# Nanobody design against a Lacal_2735 family protein

The target is a Lacal_2735 family protein from Enterobacterales.

Target sequence: MFGFLKKSPAVEQPSEQQQDHLAELSREKITQLEQQLAINPRDGETQKQLMLEYNRALSLFAKSRRYRNEIDALFVKIDELRNVVRQSI

Starting nanobody (VHH), numbered sequentially along the chain: QLQLVESGGGLVQAGGSLRLSCTASGSFRMAGWFRQGPGKEREFVASIWTDDPGGYYVDSVKGRFTISRDNAKNTLYLQMNSLKSEDTAVYYCAALSGKRRKRSAHWGKGTRVTVSS

Computed backbone of the complex, before any changes:
């Protein structure tokens, strides 16, 4: 009987190296989306994707010993993007 | 300096409810809750802006936890329902300063929540 088990992280989280790697991938995706938005600041789809990735990064950075010190900056970026989205025509 | 004080932690049985509070010494713009369970890394729980009643939640708490605020009291809340043993953690409040372009995040010292079976 092969059930499709509910995947939840075990009480023992992924290794410290895996957590740092996941956070690094998220930061790289953020950088890519930020570069796209710099080229076309009115791209609503890029704005939406960036906000989703910022919120995902809150969890990933919190779990990462290497990147948790960047959570403060992440809060600022989320707030700034939200202001830009609300001011768009 | 924005200072944050959490309260409302304690011991509660599984299936129970608890409401956490975080009182700020001044205005804030965005705030959230993080938690760190025994032997685990800190994780994001929920966030909210002072001008938007909606919140963002990690998947594991959606439908069970509700973040809210009372702007008149500079206070952030986390209503935790249907508590599970895996919700056992120290819960930390974090908030962005509501002033100026040089915003920074500020953190409370945490409040402990223990969910017993």
């Amino acid at each position: 009987m092969f059930g499709f088990l509910k995947k939840s992280p075990a009480v023992e989280q992924p290794s410290e190296q895996q957590q740092d790697h996941l956070a690094e991938l998220s930061r790289e995706k953020i950088t890519q989306l930020e570069q796209q938005l710099a080229i076309n600041p009115r791209d609503g789809e890029t704005q939406k994707q960036l906000m989703l990735e910022y919120n995902r990064a809150l969890s990933l950075f919190a779990k990462s010993r290497r990147y948790r010190n960047e959570i403060d900056a992440l809060f600022v970026k989320i707030d700034e993007l939200r202001n830009v989205v609300r001011q768009s025509i | 300096q924005l200072q944050l004080v959490e309260s409302g932690g304690g011991l509660v049985q599984a299936g129970g409810s608890l409401r956490l509070s975080c009182t700020a010494s001044g205005s804030f713009r965005m705030a959230g809750w993080f938690r760190q369970g025994p032997g685990k890394e800190r994780e994001f729980v929920a966030s909210i802006w002072t001008d938007d009643p909606g919140g963002y939640y990690v998947d594991s708490v959606k439908g069970r936890f509700t973040i809210s605020r009372d702007n008149a009291k500079n206070t952030l809340y986390l209503q935790m329902n249907s508590l599970k043993s895996e919700d056992t953690a120290v819960y930390y409040c974090a908030a962005l300063s509501g002033k100026r372009r040089k915003r920074s995040a500020h953190w409370g010292k945490g409040t402990r929540v223990t969910v017993s079976s």

All structures and outcomes here are computed rather than measured, and real binding may differ.

Trial 1. G32F+W49F+S104Y is applied to the starting design, the first template. Binder Trp49 rests against target Ile78 and Arg82, while Gly32 and Ser104 make no lasting contact. The predicted effect on binding is an improvement, and this variant becomes the template. Phe32 meets target Leu58 and Phe75, Phe49 keeps the tryptophan's partners, and Tyr104 stays free. Binder Ala105 and Trp107 also reach target Phe75. The added ring may fill a hydrophobic gap, though this trial cannot separate the substitutions.

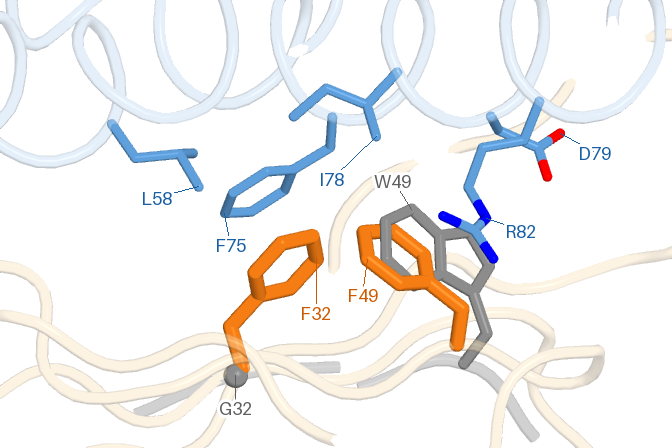
W49F and G32F near target Leu58, Phe75, Ile78 and Arg82, with old side chains gray, new ones orange and target residues blue. The close-ups each come from a single predicted structure, whose polar contacts are dashed; the description keeps to bonds found in a majority of the models.

Trial 2. F32M+F49G+A105D changes binder Phe32 (on target Leu58 and Phe75), Phe49 (on target Ile78 and Arg82) and Ala105 (on target Asp72 and Phe75). Modelled affinity trails that of the template by a wide margin. No reliable binding pose emerges. Losing two rings and placing a carboxylate beside target Asp72 could both contribute.

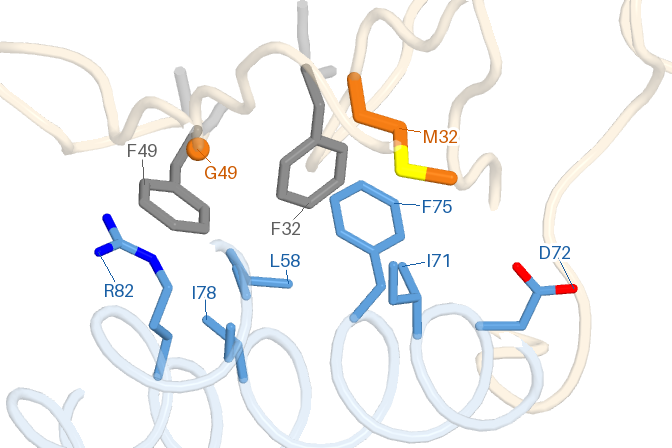
F32M and F49G with target Leu58, Phe75, Ile78 and Arg82.

Trial 3. M30K replaces a methionine that lies against target Ile78 and Asp79. Predicted affinity goes down sharply. The binder cannot be placed with confidence. Although lysine might seem a good partner for Asp79, burying its charge next to Ile78 probably costs more than that pairing would return.

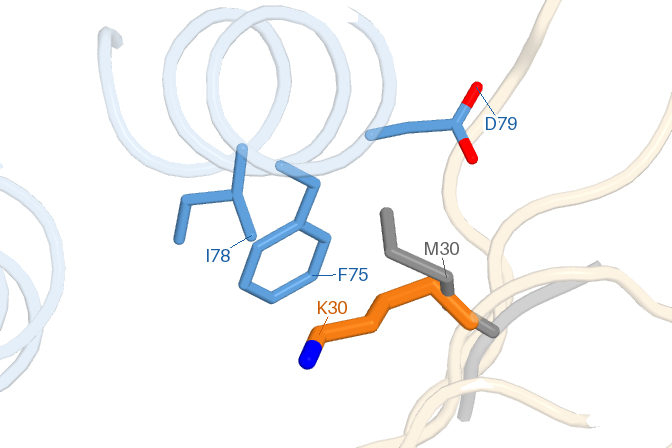
M30K with target Phe75, Ile78 and Asp79.

Trial 4. Y56S replaces a tyrosine that only grazes target Asn55 and Arg82. The computed effect on binding is favorable, and Ser56 joins the template. The serine has no steady partner on the target, so the contacts do not explain the gain.

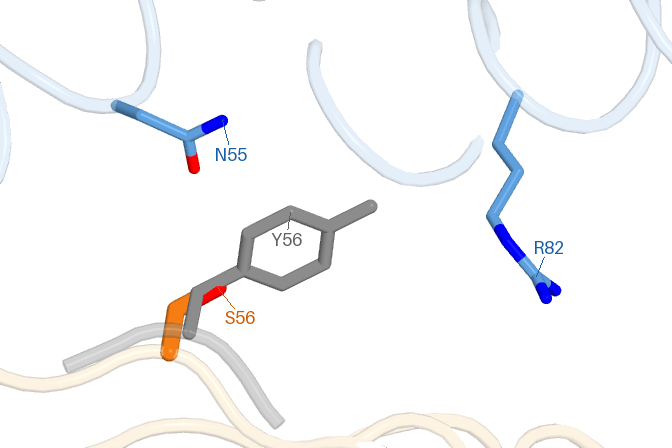
Y56S with target Asn55 and Arg82.

Trial 5. A105L enlarges an alanine that sits against target Asp72 and Phe75. The binder's predicted hold on the target loosens greatly. No dependable pose is found, which suggests that the space fits a methyl group but not a branched leucine.

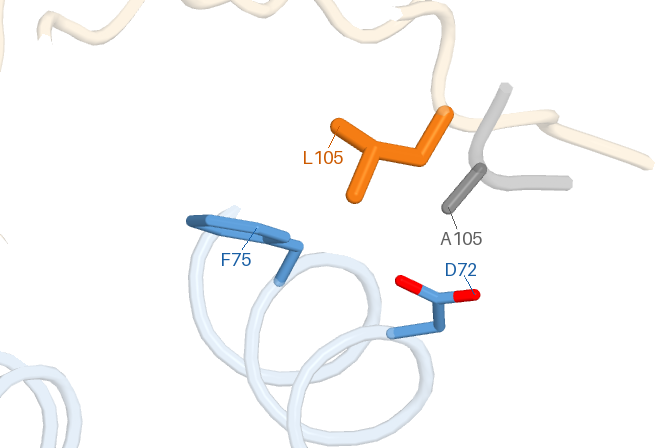
A105L with target Asp72 and Phe75.

Trial 6. R29S+M30L+F32G changes binder Arg29, which forms a salt bridge with target Asp79 and a hydrogen bond with target Asn83. It also changes Met30, on target Ile78 and Asp79, and Phe32, on target Leu58 and Phe75. The expected effect on binding, judged against the template, is a large reduction. Ser29 and Gly32 have no steady contacts, Leu30 lies on target Phe75 and Ile78, and binder Trp107 leaves Phe75. The lost polar bonds, the lost ring or both could be responsible.

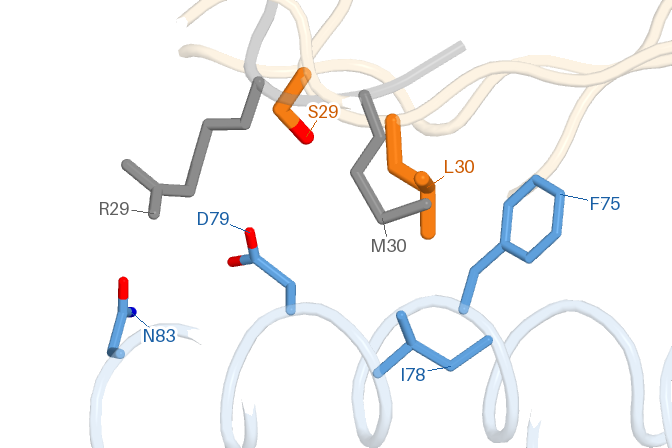
M30L and R29S with target Phe75, Ile78, Asp79 and Asn83.

Trial 7. R29S+F32G+S56Y again replaces binder Arg29 (on target Asp79 and Asn83) and Phe32 (on target Leu58 and Phe75), and returns the free Ser56 to tyrosine. Predicted affinity trails that of the template. Ser29 only brushes target Asp79, and Gly32 target Phe75, which also loses binder Ala105 and Trp107. New contacts, including Met30 on target Phe75 and Tyr56 on target Asn55, apparently do not make up the difference.

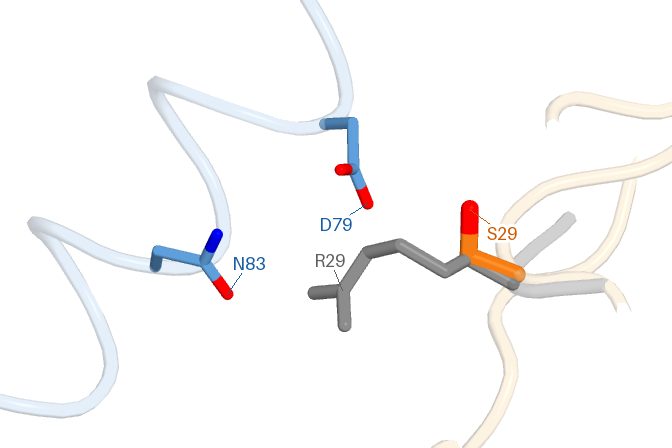
R29S with target Asp79 and Asn83.

Trial 8. R29S+M30L+G98S changes binder Arg29 (on target Asp79 and Asn83), Met30 (on target Ile78 and Asp79) and Gly98 (no steady contact). Predicted affinity stays about the same, and the template is kept. Ser29 hardly reaches target Asp79, Leu30 takes over the methionine's contacts, and Ser98 remains free. The arginine's bonds thus seem dispensable, which points to F32G as the main cost in trials 6 and 7.

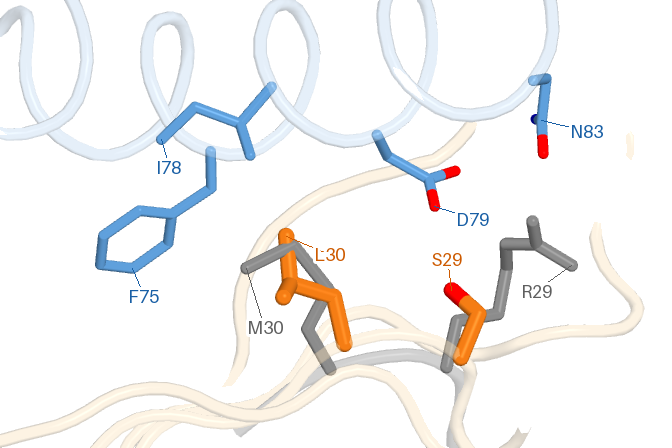
M30L and R29S beside target Phe75, Ile78, Asp79 and Asn83.

Trial 9. R29K+F49Y+L96E alters binder Arg29 (on target Asp79 and Asn83), Phe49 (on target Ile78 and Arg82) and Leu96 (on target Phe75, Val76 and Asp79). The modelled effect on binding is strongly unfavorable. The complex has no well-defined arrangement. The first two substitutions are conservative, so the likeliest cause is Glu96, which would bring a negative charge to a hydrophobic patch beside target Asp79.

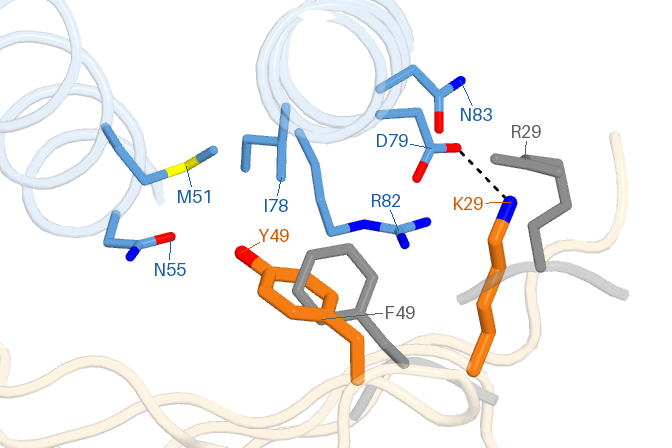
F49Y and R29K with target Ile78, Asp79, Arg82 and Asn83.

Trial 10. R29S+M30I+F32G replaces binder Arg29 (on target Asp79 and Asn83), Met30 (on target Ile78 and Asp79) and Phe32 (on target Leu58 and Phe75). The computed hold on the target loosens markedly. Ile30 lies against target Phe75 and Ile78, Ser29 and Gly32 make only glancing contacts, and binder Trp107 leaves Phe75. Like leucine in trial 6, isoleucine seems unable to stand in for the missing ring nearby.

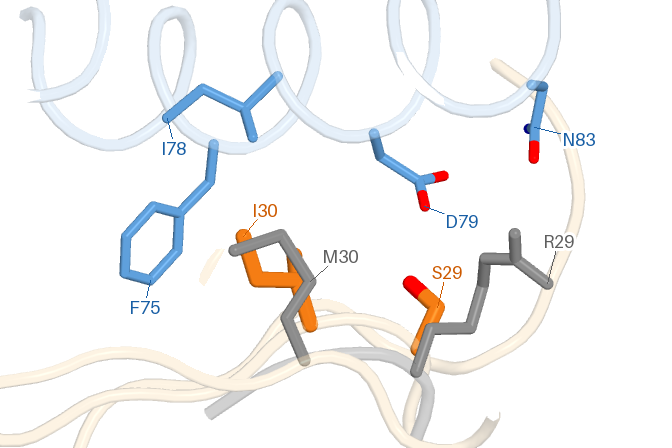
M30I and R29S with target Phe75, Ile78, Asp79 and Asn83.

Trial 11. F32H+L96Y+A105G changes binder Phe32, Leu96 and Ala105, all of which touch target Phe75. The predicted effect on binding is a large reduction. The pose shifts: His32 keeps target Leu58 and Phe75 and hydrogen-bonds to target Asn55, Tyr96 touches only Phe75, and Gly105 loses contact. Binder Phe34 moves from target Ala62 and Ile71 toward Leu58. The new hydrogen bond probably cannot repay the disturbed hydrophobic fit.

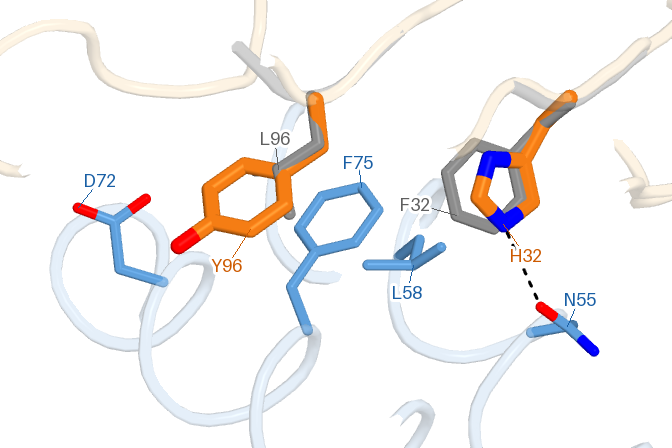
F32H and L96Y with target Asn55, Leu58, Asp72 and Phe75, the old binder overlaid on the new pose.

Trial 12. D51G+A94V+R103T changes binder Asp51 and Arg103, salt-bridged to target Arg82 and Asp79 respectively, and Ala94, which touches target Phe75. Expected affinity falls far below that of the template. Gly51 skims target Arg86, Val94 stays on Phe75, and Thr103 meets target Val76, which binder Leu96 no longer touches. Both salt bridges disappear, as does the hydrogen bond from binder Arg29 to target Asn83. Lost charge pairing is a plausible cause, though crowding by the valine may contribute.

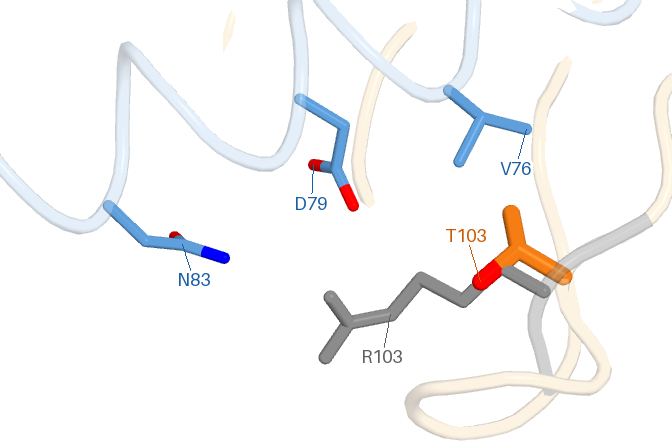
R103T with target Val76, Asp79 and Asn83.

Trial 13. R29K+L96N+R103D changes the binder residues around target Asp79: Arg29 and Arg103 form salt bridges with it, and Leu96 covers it along with target Phe75 and Val76. Predicted affinity drops steeply. No trustworthy pose results. Asp103 would probably repel target Asp79, and a polar Asn96 would cover the hydrophobic patch poorly.

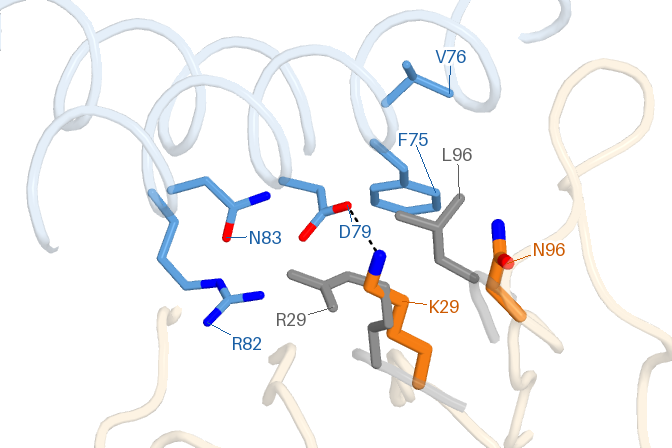
R29K and L96N with target Phe75, Val76, Asp79 and Asn83.

Trial 14. R29N+F32L+R103E replaces both binder arginines paired with target Asp79, along with Phe32 on target Leu58 and Phe75. The computed effect on binding is highly unfavorable. The binder's position is left uncertain. Charge reversal at position 103 is again a suspect, and leucine may fill the space at 32 less well than a ring.

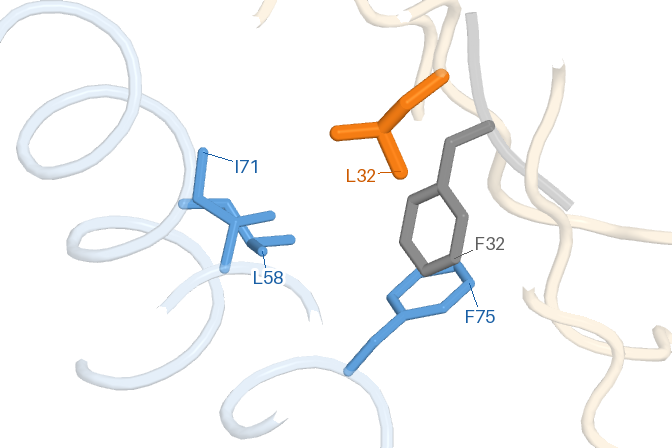
F32L with target Leu58, Ile71 and Phe75.

Trial 15. R29N+R103N+A105K replaces the same arginines at target Asp79, together with Ala105 on target Asp72 and Phe75. The modelled hold on the target becomes much looser. No convincing complex forms. Lysine could in principle pair with target Asp72, but trial 5 suggests there is little room, and target Asp79 also loses its positive partners.

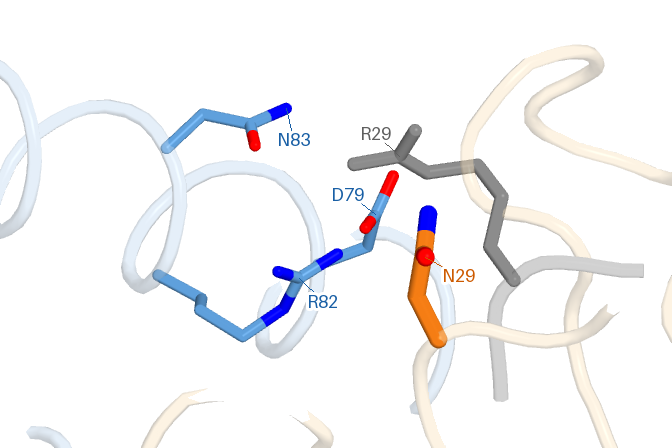
R29N with target Asp79, Arg82 and Asn83.

Trial 16. R29Y+F49D+R103M changes the binder arginines at target Asp79 and the Phe49 ring on target Ile78 and Arg82. The predicted effect on binding is roughly neutral, and the template is kept. The binder adopts a different pose: Tyr29 hydrogen-bonds to target Asn55, Asp49 to target Ser59, and Met103 nestles among target Met51, Tyr54, Asn55, Leu58 and Ile78. The tie probably reflects this other way of docking and says little about these substitutions in the original pose.

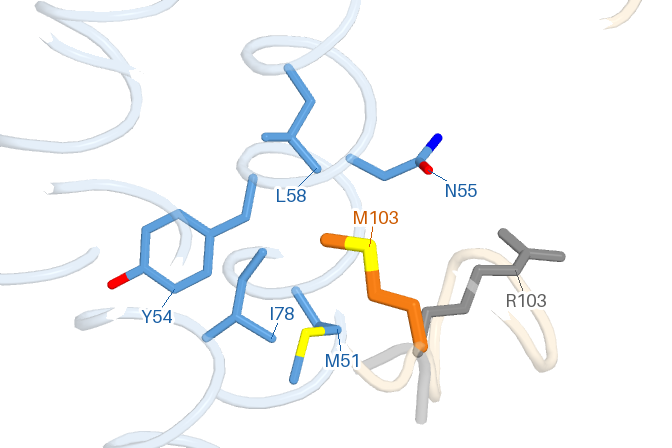
R103M with target Met51, Tyr54, Asn55, Leu58 and Ile78, the old binder overlaid on the new pose.

Trial 17. R29S+M30L+P53G changes binder Arg29 (on target Asp79 and Asn83), Met30 (on target Ile78 and Asp79) and Pro53 (no steady contact). Predicted affinity exceeds that of the template, and all three substitutions are carried forward. Ser29 and Leu30 behave as in trial 8, and Gly53 stays off the target, but binder Asp52 gains a salt bridge with target Arg86. Since trial 8 shares the first two substitutions and is neutral, the glycine may help by letting the loop bend toward that arginine.

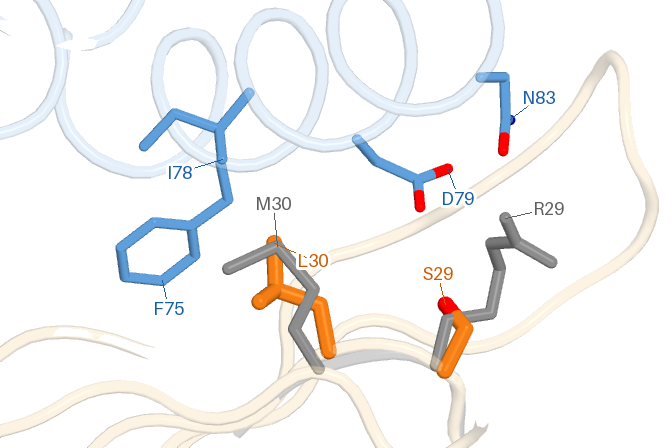
M30L and R29S near target Phe75, Ile78, Asp79 and Asn83.

Trial 18. F32G replaces the binder phenylalanine lying against target Leu58 and Phe75. The expected effect on binding is strongly unfavorable, and the template is kept. Gly32 scarcely reaches target Phe75, binder Ala105 and Trp107 lose contact with it, and binder Leu30 trades target Asp79 for Phe75. This single substitution isolates the value of the ring, which seems both to pack directly and to support its neighbors' packing.

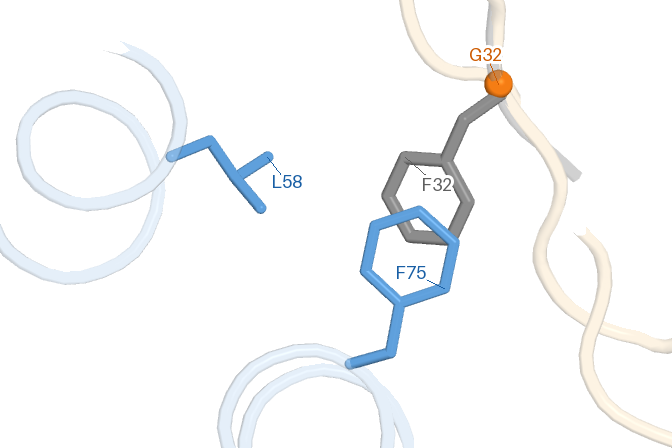
F32G with target Leu58 and Phe75.

The best design is that of trial 17, which carries R29S+M30L+G32F+W49F+P53G+Y56S+S104Y. Its predicted binding is far better than that of the starting design, and its interface is modelled with moderate confidence.

Final sequence: QLQLVESGGGLVQAGGSLRLSCTASGSFSLAFWFRQGPGKEREFVASIFTDDGGGSYVDSVKGRFTISRDNAKNTLYLQMNSLKSEDTAVYYCAALSGKRRKRYAHWGKGTRVTVSS

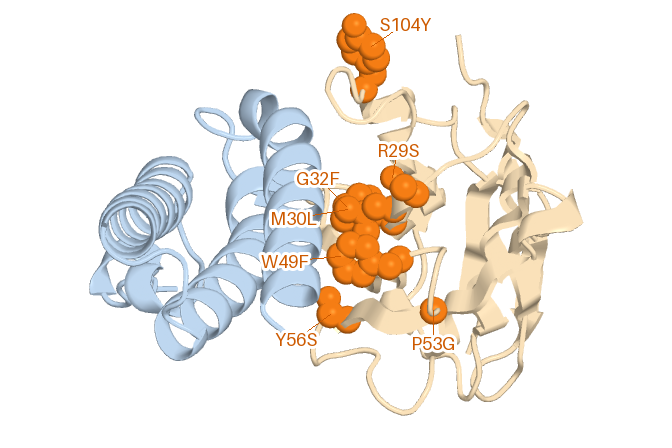
The final complex, with the target pale blue, the binder pale orange and side chains that differ from the start as orange spheres.

The predictions favor a binder that surrounds target Phe75 with closely fitting hydrophobic side chains. Phenylalanine at binder position 32 has the clearest support, and Phe34, Ala94, Leu96, Ala105 and Trp107 complete the cluster. Next to it, target Ile78 is covered by methionine or leucine at binder position 30 and an aromatic ring at 49, while binder Phe44 lies on target Leu58 and Ser59.

Around this core, the favored design pairs opposite charges: binder Arg103 with target Asp79, binder Asp51 and Asp52 with target Arg82, Asp52 also with target Arg86, and binder Glu41 with target Arg65 and Arg68. Binder positions 34, 41, 44, 52 and 107 are never varied, so their roles rest on modelled contacts alone. Serine is preferred to tyrosine at 56, glycine may help at 53, and 29 does not need arginine.

The clearest things to avoid, according to the predictions, are glycine at 32, lysine at 30 and a bulky residue such as leucine at 105. Combined substitutions also argue, less directly, against polar residues at 96, acidic residues at 103, and giving up the salt bridges at 51 and 103 together.